# Side-chain preferences of an antibody Fv against a Myxococcota FAD:protein FMN transferase

The target is an FAD:protein FMN transferase from Myxococcota, represented by a sequence that may cover only one domain. Its binding site combines one face of a helix, neighbouring strand residues and the surrounding loops.

Target sequence: MAAAAPLPPRIRRTLELVYGVPGVTAARVWQWHNCVAVGVRPSSACAPAELLGRVEAAVSGLREADETWDFGLLDA

Starting antibody Fv: VH: EVQLVQSGAEVKKPGSSVKVSCKASGGTFSNSAFSWVRQAPGQGLEWMGGISLVLDTINYAQKFQGRVTITADESTSTAYMELSSLRSEDTAVYYCARRTYDFDNGDFTKPSWGQGTLVTVSS VL: NFMLTQPHSVSESPGKTVTISCTRSSGNIDYYNVYWYQQRPGSAPTTVIYRNDQRPSGVPDRFSGSIDSSSNSASLTISGLKTEDEADYYCQSDDSGIFTGVFGGGTKLTVL

Backbone model:
Amino acid sequence: MAAAAPLPPRIRRTLELVYGVPGVTAARVWQWHNCVAVGVRPSSACAPAELLGRVEAAVSGLREADETWDFGLLDA
Amino acid sequence: EVQLVQSGAEVKKPGSSVKVSCKASGGTFSNSAFSWVRQAPGQGLEWMGGISLVLDTINYAQKFQGRVTITADESTSTAYMELSSLRSEDTAVYYCARRTYDFDNGDFTKPSWGQGTLVTVSS
Amino acid sequence: NFMLTQPHSVSESPGKTVTISCTRSSGNIDYYNVYWYQQRPGSAPTTVIYRNDQRPSGVPDRFSGSIDSSSNSASLTISGLKTEDEADYYCQSDDSGIFTGVFGGGTKLTVL
């Protein structure tokens, strides 16, 4: 019936950049206070640590001073 | 279940425009990503472009850049595709397809397809 | 930019198994999700495989999808062929987590 509100702009932008990284098959972003967590599921061809490094690089421009960004894997 | 109902068949003259609608029911509309795909008689599926409401992005195939406009209206749960400067080779069935982002899993659902809209461009 | 190449047609007898290939011209097919669509004459496409190897509810388990890294290709396999499987089949690669638009040229499956 009524449409749900869009994601907060920063979460949407983070998801957009994360999904743009080759090898990301699923992605989820959490934010609270000055912390951001990014979870990804790698394709079977990707080494997880290498993928997480590329994801971190892809979103690096979004970091604000005094923020903590954590990167991890979603369930397989 | 998610259902997509498209607007009815249209007959258009060369040089005109057509706007096809795709009304979605089921699921949360703002979590959607829509694609528009066409199929000329006897031909394969051809992607025209898409809009992701969840990611707030719009992409067009290079072939259609400048002639296609894809929009969505959340208040009516409807996606639209408008193709301008129509030519006879634009005669095709136009499909919408929808995926929905699942925030709990971080995945998109399988694509669901509309029934198609025949657009005929003739003098 | 890349292309997805499928055989134009394949045929096989009822009860047998057929495999339809979908070869990617550039970039690593393993990094992206592949979708398979079935289209019967006069009908809209329906999804038979999503995310490489996932089968939607209602699609028979004789349909399966796979990825072959060495040939940079995806495959749709249909075992126990039935006459109702006669249709056109299209692959698609999803290169951005949104509906990106490259389709294979399609494969006509004939069940003889």
């Amino acid at each position: 019936m009524a449409a749900a509100a869009p994601l907060p702009p920063r979460i949407r932008r983070t998801l957009e950049l994360v999904y743009g990284v080759p090898g990301v098959t699923a992605a989820r972003v959490w934010q609270w206070h000055n912390c951001v967590a990014v979870g990804v599921r790698p394709s079977s061809a990707c080494a997880p640590a290498e993928l997480l490094g590329r994801v971190e690089a892809a979103v690096s421009g979004l970091r604000e001073a005094d923020e903590t960004w954590d990167f991890g894997l979603l369930d397989a | 279940e998610v259902q997509l109902v498209q607007s009815g068949a249209e007959v258009k003259k060369p040089g005109s425009s057509v706007k096809v609608s795709c009304k979605a029911s089921g699921g949360t509309f703002s979590n959607s990503a829509f694609s528009w795909v066409r199929q000329a008689p006897g031909q394969g599926l051809e992607w025209m472009g898409g809009i992701s409401l969840v990611l707030d992005t719009i992409n067009y195939a290079q072939k259609f850049q400048g002639r296609v406009t894809i929009t969505a209206d959340e208040s009516t749960s409807t996606a639209y595709m408008e193709l301008s400067s129509l030519r006879s080779e634009d005669t095709a069935v136009y499909y919408c397809a929808r995926r929905t982002y699942d925030f709990d899993n971080g995945d998109f659902t399988k694509p669901s397809w509309g029934q198609g809209t025949l657009v005929t461009v003739s003098s | 930019n890349f292309m997805l190449t499928q055989p134009h047609s394949v045929s096989e007898s009822p009860g047998k198994t057929v495999t339809i290939s979908c070869t990617r011209s550039s970039g690593n097919i393993d990094y992206y999700n592949v979708y398979w669509y079935q289209q019967r004459p006069g009908s809209a496409p329906t999804t038979v495989i999503y995310r490489n190897d996932q089968r939607p509810s209602g699609v028979p388990d004789r349909f399966s999808g796979s990825i072959d890294s060495s040939s940079n290709s995806a495959s749709l396999t249909i075992s126990g062929l039935k006459t109702e499987d006669e249709a056109d089949y299209y692959c698609q690669s999803d290169d951005s987590g949104i509906f990106t638009g490259v389709f294979g040229g399609g494969t006509k499956l004939t069940v003889l």

On the target, the helix presents Arg12, Leu15, Glu16 and Tyr19, and the strands contribute Thr25 to Arg28, Arg41 and Leu74. The loops supply Ala4 to Leu7, Pro22, Gly23 and Ser43 to Cys46.

Antibody residues carry the prefix H: or L: for the heavy or light chain, whereas target residues carry none. Numbering is sequential along each chain and follows no antibody scheme. Each variant is made from, and compared with, the best design so far, called the reference. All structures and binding effects are predictions and may be mistaken.

## 1. L:Tyr32Pro

With L:Tyr32Pro in CDR-L1, the modelled interface deteriorates relative to the starting design. The tyrosine rests against Pro22, whereas the variant cannot be placed reliably on the target. Proline removes the aromatic surface and restricts the backbone, and either effect could be responsible.

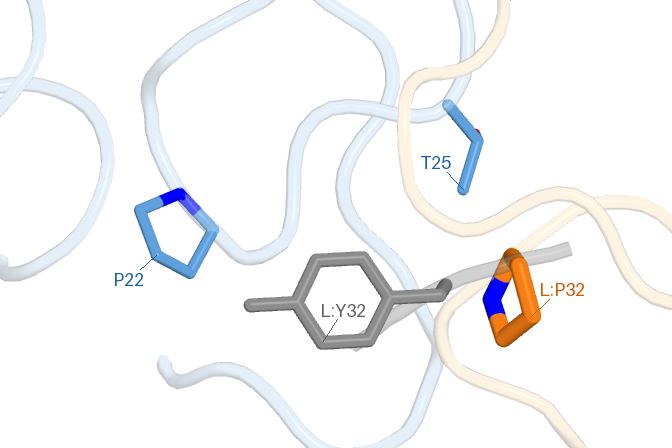
L:Tyr32Pro near Pro22 and Thr25, with the old side chain in gray, the new one in orange and target residues in blue. Here and below, any dashes link polar atoms that lie close in one sampled model; the description keeps to bonds found in a majority of the models.

## 2. L:Tyr31Asn

The modelled interface also deteriorates with the adjacent mutation, L:Tyr31Asn. The original residue spans two target loops, touching Pro22, Gly23, Ala45 and Cys46, and forms a main-chain hydrogen bond with Gly23. The variant's binding geometry is uncertain, but a small polar amide probably cannot cover the surface that the ring does.

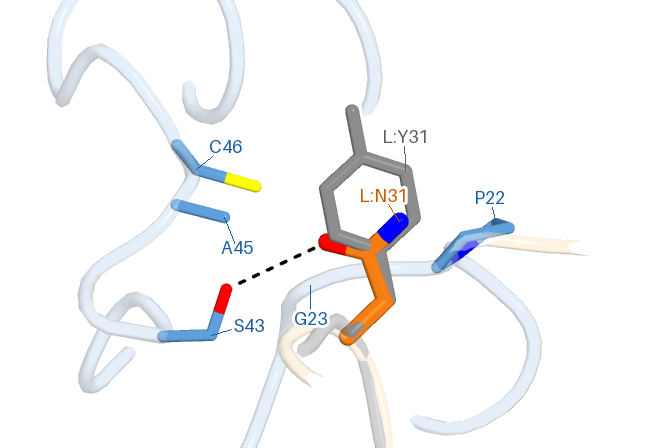
L:Tyr31Asn among Pro22, Gly23, Ala45 and Cys46.

## 3. H:Asp107Pro

H:Asp107Pro, in CDR-H3, causes the modelled interface to deteriorate sharply. The aspartate forms a salt bridge with Arg41, and no dependable arrangement emerges once it is replaced. Proline cannot pair with arginine and may also distort the loop, so the roles of charge and conformation are not separated here.

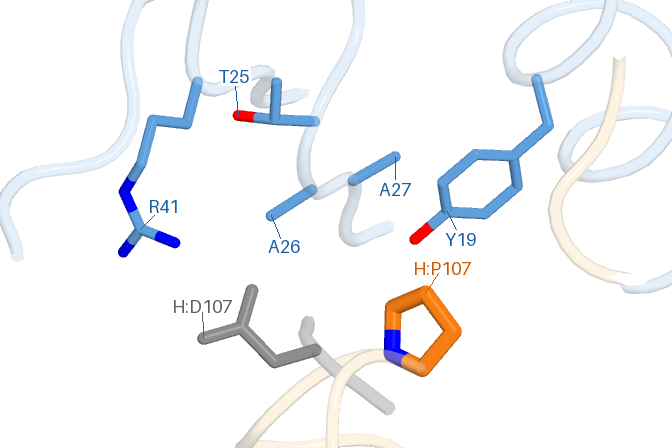
H:Asp107Pro with Arg41, Tyr19 and the segment from Thr25 to Ala27.

## 4. H:Gly106Ser

A large deterioration of the modelled interface follows H:Gly106Ser. This CDR-H3 glycine uses its backbone to hydrogen-bond with Tyr19 and with the main chain of Ala27. The serine variant has no well-defined pose, suggesting that so close an approach leaves little room for even a small side chain.

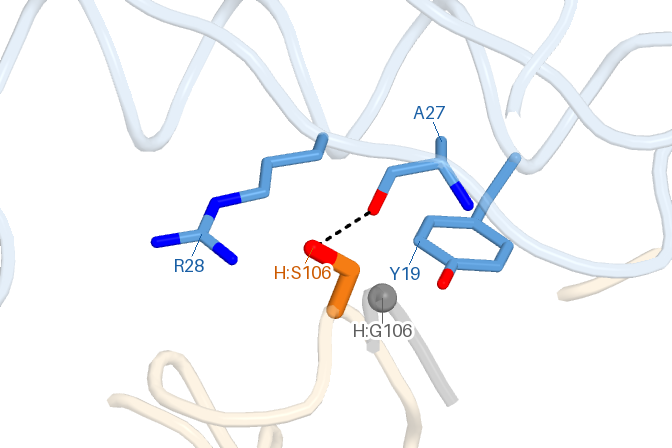
H:Gly106Ser beside Tyr19, Ala27 and Arg28.

## 5. H:Gly106Pro

At the same position, H:Gly106Pro makes the modelled interface deteriorate severely. The bonds to Tyr19 and Ala27 can no longer be assessed because the complex is poorly defined. Proline lacks an amide hydrogen and has little torsional freedom, which plausibly makes it unsuitable where the backbone itself engages the target.

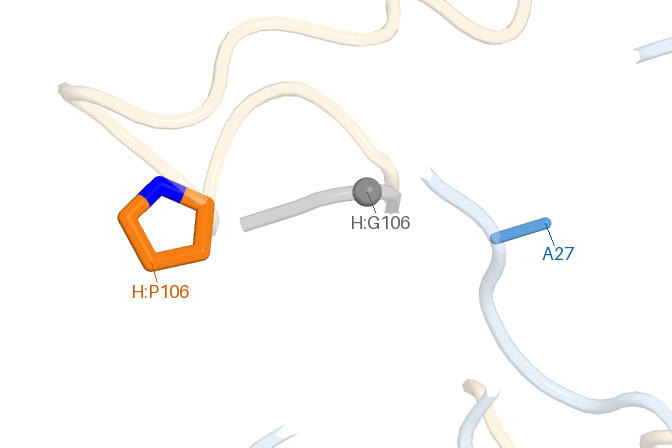
H:Gly106Pro near Ala27, with the variant superimposed on the reference pose.

## 6. H:Phe108Gly

When H:Phe108Gly removes a ring from CDR-H3, the modelled interface deteriorates greatly. The phenylalanine lies against Tyr19 on the helix, and without it the Fv finds no convincing placement. Loss of aromatic packing is a likely cause, perhaps compounded by greater loop flexibility.

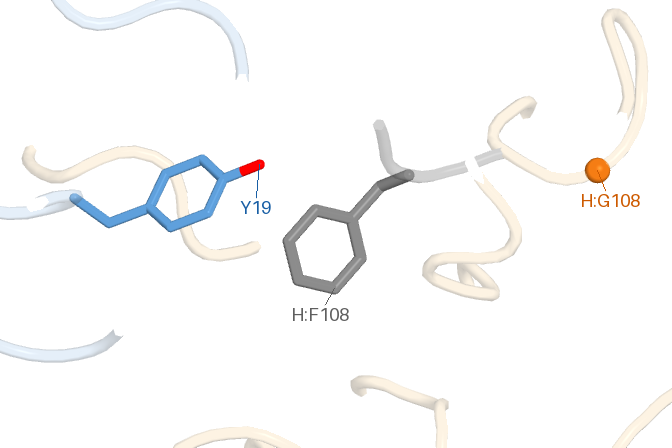
H:Phe108Gly and Tyr19, with the variant laid onto the reference pose.

## 7. H:Leu55Asp

The modelled interface deteriorates strongly with H:Leu55Asp in CDR-H2. The leucine makes a hydrophobic contact with Leu15, while the aspartate's contacts are unresolved. Although Arg12 is nearby, a carboxylate here would probably have to shed water against a nonpolar side chain that offers nothing in return.

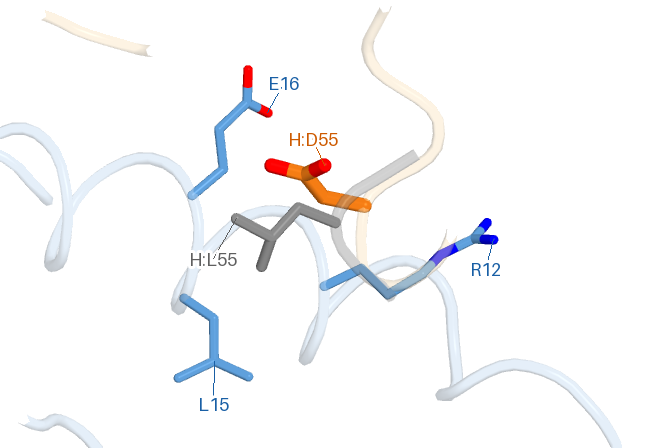
H:Leu55Asp overlaid on the reference pose beside Arg12, Leu15 and Glu16.

## 8. H:Phe108Leu

H:Phe108Leu produces a severe deterioration of the modelled interface. The reference's contact with Tyr19 gives way to a complex of uncertain geometry. Since leucine is also nonpolar, hydrophobicity alone seems insufficient, and the reach or flat face of the phenyl ring may be what matters.

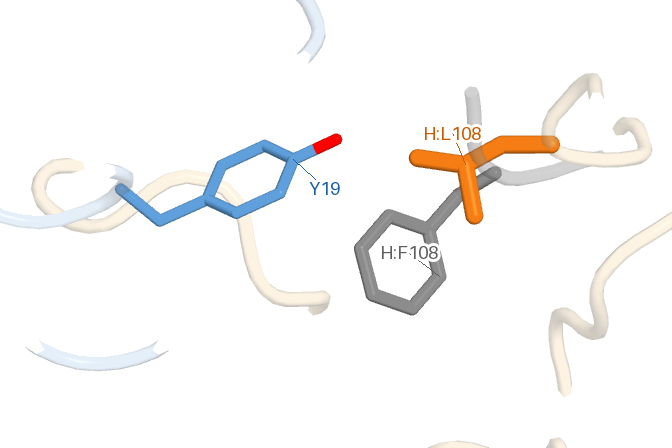
H:Phe108Leu next to Tyr19, superimposed on the reference pose.

## 9. H:Val54Gln

With H:Val54Gln in CDR-H2, the modelled interface deteriorates substantially. Valine meets Leu7 in the target's N-terminal loop, but the glutamine variant cannot be positioned with confidence. A longer, polar side chain is presumably a poor substitute in this compact aliphatic contact.

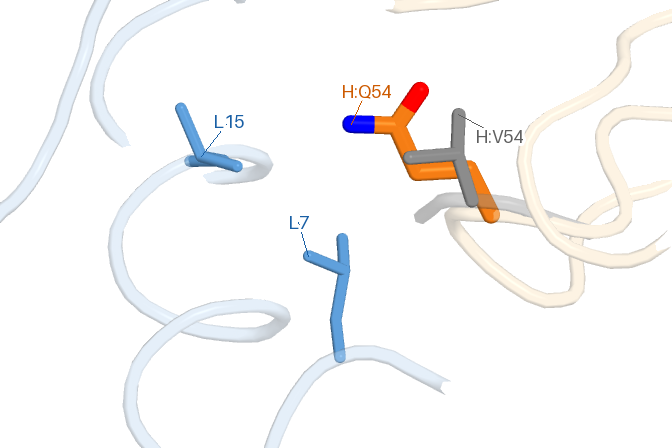
H:Val54Gln with Leu7 and Leu15.

## 10. H:Tyr101Gln

The CDR-H3 mutation H:Tyr101Gln leads the modelled interface to deteriorate steeply. This tyrosine links helix and strand, packing against Leu15 and Tyr19 while hydrogen-bonding to the Ala27 backbone. No trustworthy pose is obtained for the variant. Glutamine can form hydrogen bonds, but probably lacks the reach and broad surface needed to serve both roles.

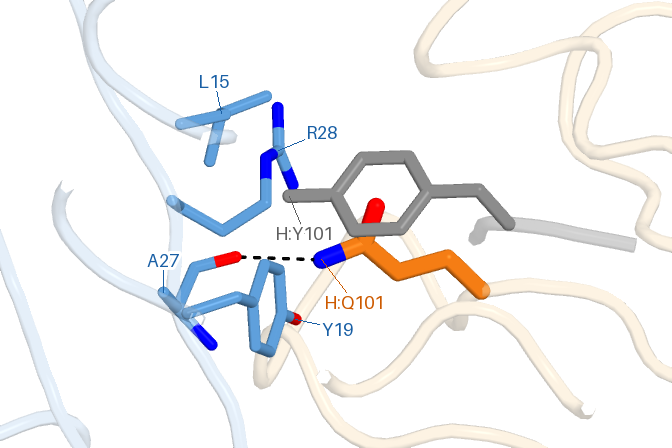
H:Tyr101Gln among Leu15, Tyr19, Ala27 and Arg28.

## 11. H:Gly106Ile

Introducing H:Gly106Ile brings another large deterioration of the modelled interface. Where glycine bonds to Tyr19 and Ala27, isoleucine leaves the association ill defined. Its branched bulk may prevent close approach, and the similar results for serine and proline point to a need for glycine's small size or backbone freedom.

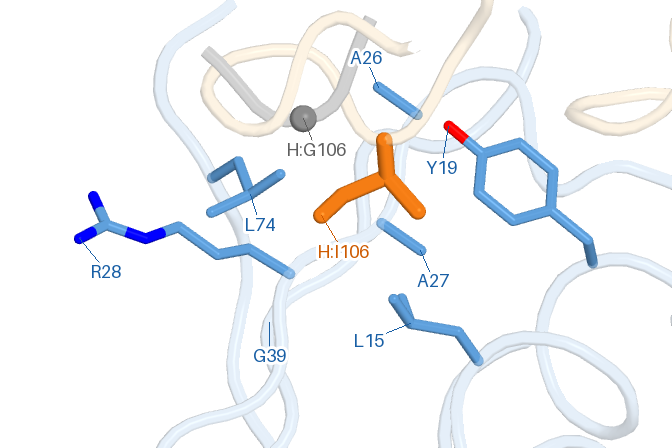
H:Gly106Ile laid onto the reference pose, with surrounding residues including Tyr19, Ala26, Ala27 and Arg28.

## 12. H:Phe103Glu

With H:Phe103Glu in CDR-H3, the modelled interface improves. Like phenylalanine, the glutamate touches Leu7 and hydrogen-bonds through its backbone to Arg28. Nearby, H:Tyr101 gains a contact with Leu7.

The methylene groups of glutamate apparently provide enough packing, and removing the ring may let H:Tyr101 settle against Leu7. A negative charge could also suit the vicinity of Arg28, although no salt bridge is seen. This variant replaces the starting design as the reference.

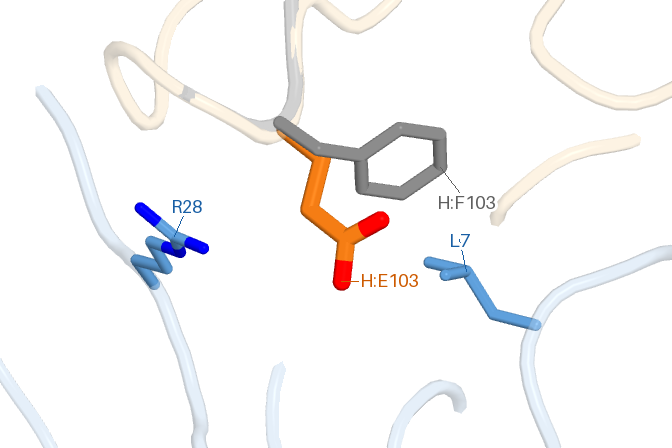
H:Phe103Glu beside Leu7 and Arg28.

## 13. L:Ser96Arg

Adding L:Ser96Arg in CDR-L3 improves the modelled interface further. The serine only grazes Gly20, and the arginine makes no persistent contact with the target, so direct contacts do not explain the gain. The reference now carries both H:Phe103Glu and L:Ser96Arg.

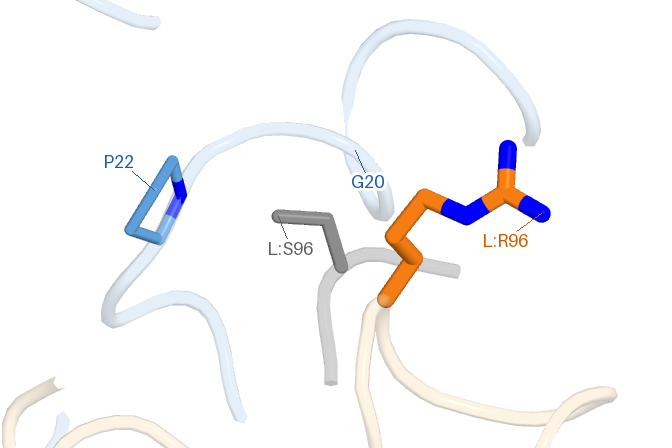
L:Ser96Arg with Gly20 and Pro22.

## 14. H:Phe108Asp

Against this reference, the modelled interface deteriorates sharply with H:Phe108Asp. The ring that meets Tyr19 is exchanged for a short, charged group, and the variant has no reliable placement. Taken with glycine and leucine, aspartate supports the inference that Tyr19 is best matched by an aromatic partner here.

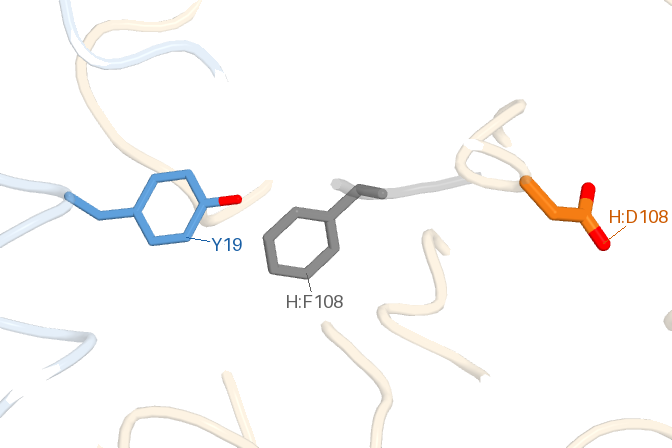
H:Phe108Asp near Tyr19, overlaid on the reference pose.

## 15. L:Asp30Lys

The charge reversal L:Asp30Lys in CDR-L1 makes the modelled interface deteriorate greatly. Lysine keeps both the backbone hydrogen bond to Ser43 and the contact with Ala45, but neighbouring L:Tyr31 loses its own contact with Ala45. The longer, positive side chain may shift the loop or be electrostatically less suitable. The small change in contacts does not fully account for so large an effect.

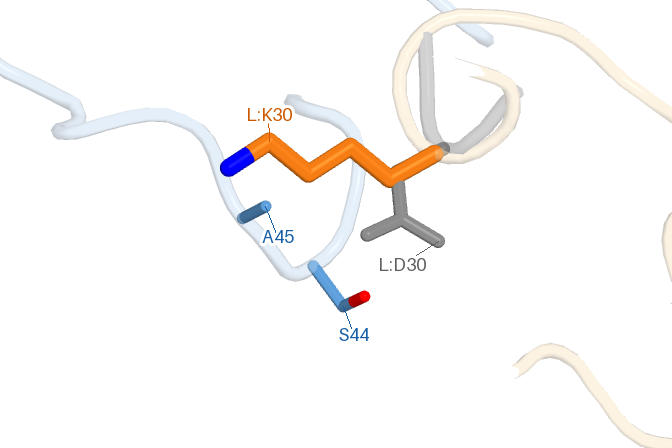
L:Asp30Lys beside Ser44 and Ala45.

## 16. L:Tyr31Phe

When L:Tyr31Phe removes the phenolic hydroxyl, the modelled interface deteriorates. Phenylalanine still meets Pro22, Gly23, Ala45 and Cys46, and it even shows the main-chain bond to Gly23 that the current reference lacks. The contacts therefore offer no explanation. Since asparagine also falls short, the position may favor a ring and a polar tip together.

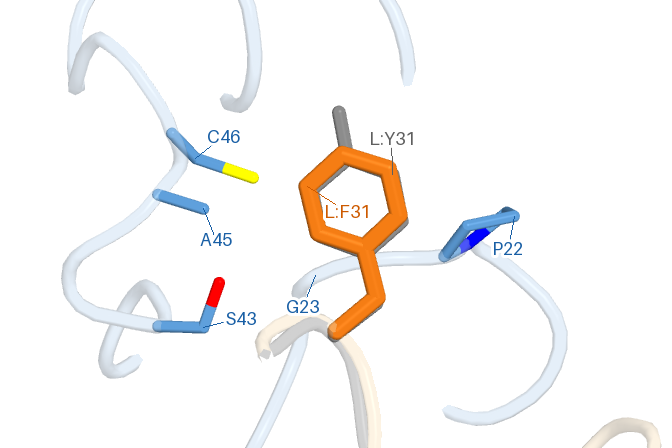
L:Tyr31Phe with Pro22, Gly23, Ser43, Ala45 and Cys46.

## 17. L:Tyr32Trp

The modelled interface deteriorates with L:Tyr32Trp. Both aromatic residues lie against Pro22, so the larger indole acquires no new partner and the cause is not evident from the contacts. Alongside the proline variant, this suggests that tyrosine's particular size and shape suit the position.

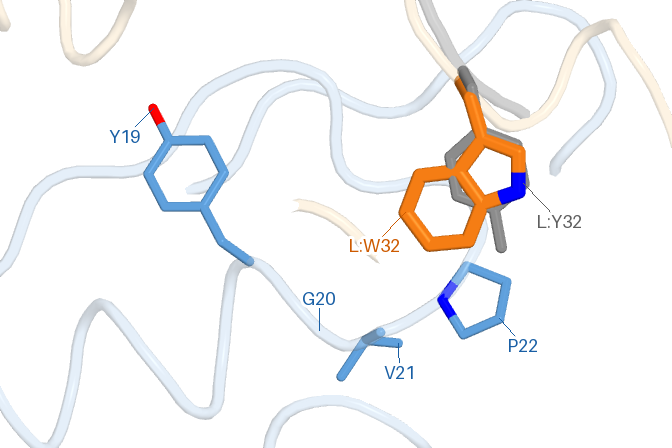
L:Tyr32Trp beside the segment from Tyr19 to Pro22.

## 18. H:Leu55Val

H:Leu55Val shortens a CDR-H2 side chain, and the modelled interface deteriorates. Valine preserves the contacts that leucine makes with Leu15 and Glu16 in the reference, while H:Asp56 regains a salt bridge to Arg12 seen in the starting design. These contacts do not reveal the cost, although valine may fill the space less snugly. The penalty is milder than with aspartate, consistent with a preference for a nonpolar residue of leucine's length.

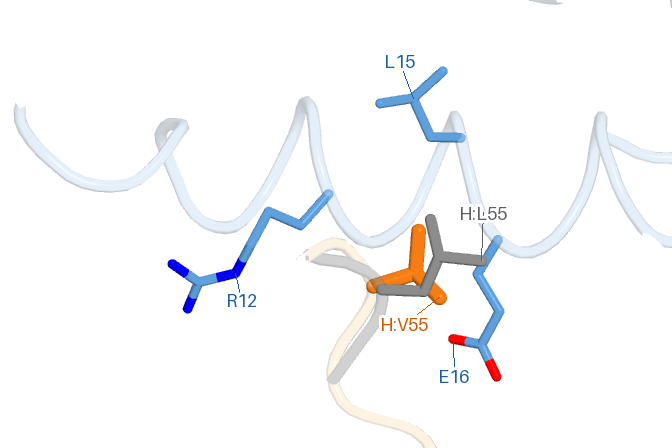
H:Leu55Val with Arg12, Leu15 and Glu16.

## The resulting design

The best design of the series combines H:Phe103Glu and L:Ser96Arg. Its modelled interface improves greatly on that of the starting Fv and is predicted with moderate confidence.

Final sequence: VH: EVQLVQSGAEVKKPGSSVKVSCKASGGTFSNSAFSWVRQAPGQGLEWMGGISLVLDTINYAQKFQGRVTITADESTSTAYMELSSLRSEDTAVYYCARRTYDEDNGDFTKPSWGQGTLVTVSS VL: NFMLTQPHSVSESPGKTVTISCTRSSGNIDYYNVYWYQQRPGSAPTTVIYRNDQRPSGVPDRFSGSIDSSSNSASLTISGLKTEDEADYYCQSDDRGIFTGVFGGGTKLTVL

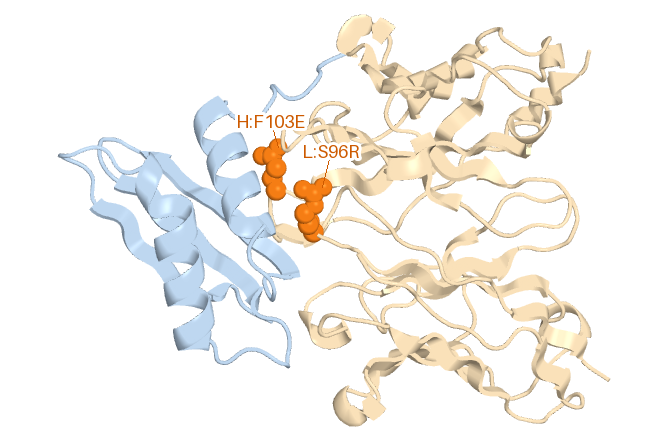
The whole final complex, with the target in pale blue, the binder in pale orange and the side chains changed by H:Phe103Glu and L:Ser96Arg as orange spheres.

## What the target wants from a binder

The predictions favor an interface centred on CDR-H3, where the target's helix and strands meet. H:Tyr101 offers a ring to Leu7 and Leu15 and a hydrogen bond to Ala27, while H:Gly106 brings its backbone against Tyr19 and Ala27. An acidic H:Asp107 pairs with Arg41, and an aromatic H:Phe108 meets Tyr19, which L:Ile98 also touches in the final model. Arg28 is held by the backbones of H:Glu103 and H:Asp104, with glutamate preferred to phenylalanine at the former.

Around this centre, the models favor nonpolar residues in CDR-H2: H:Leu55 against the helix, and H:Val54, although its contact with Leu7 does not persist in the final complex. In CDR-L1 they favor L:Asp30, L:Tyr31 and L:Tyr32 against the loops bearing Pro22 and Ala45. L:Arg96 is preferred to serine despite having no steady partner.

The changes predicted to cost most are adding a side chain at H:Gly106, removing the ring of H:Tyr101 or H:Phe108, replacing H:Asp107 with proline, making H:Val54 or H:Leu55 polar, and reversing the charge of L:Asp30. Even the conservative replacements tried at H:Leu55, L:Tyr31 and L:Tyr32 are disfavored, so reaching the same target residues is not enough to preserve predicted binding.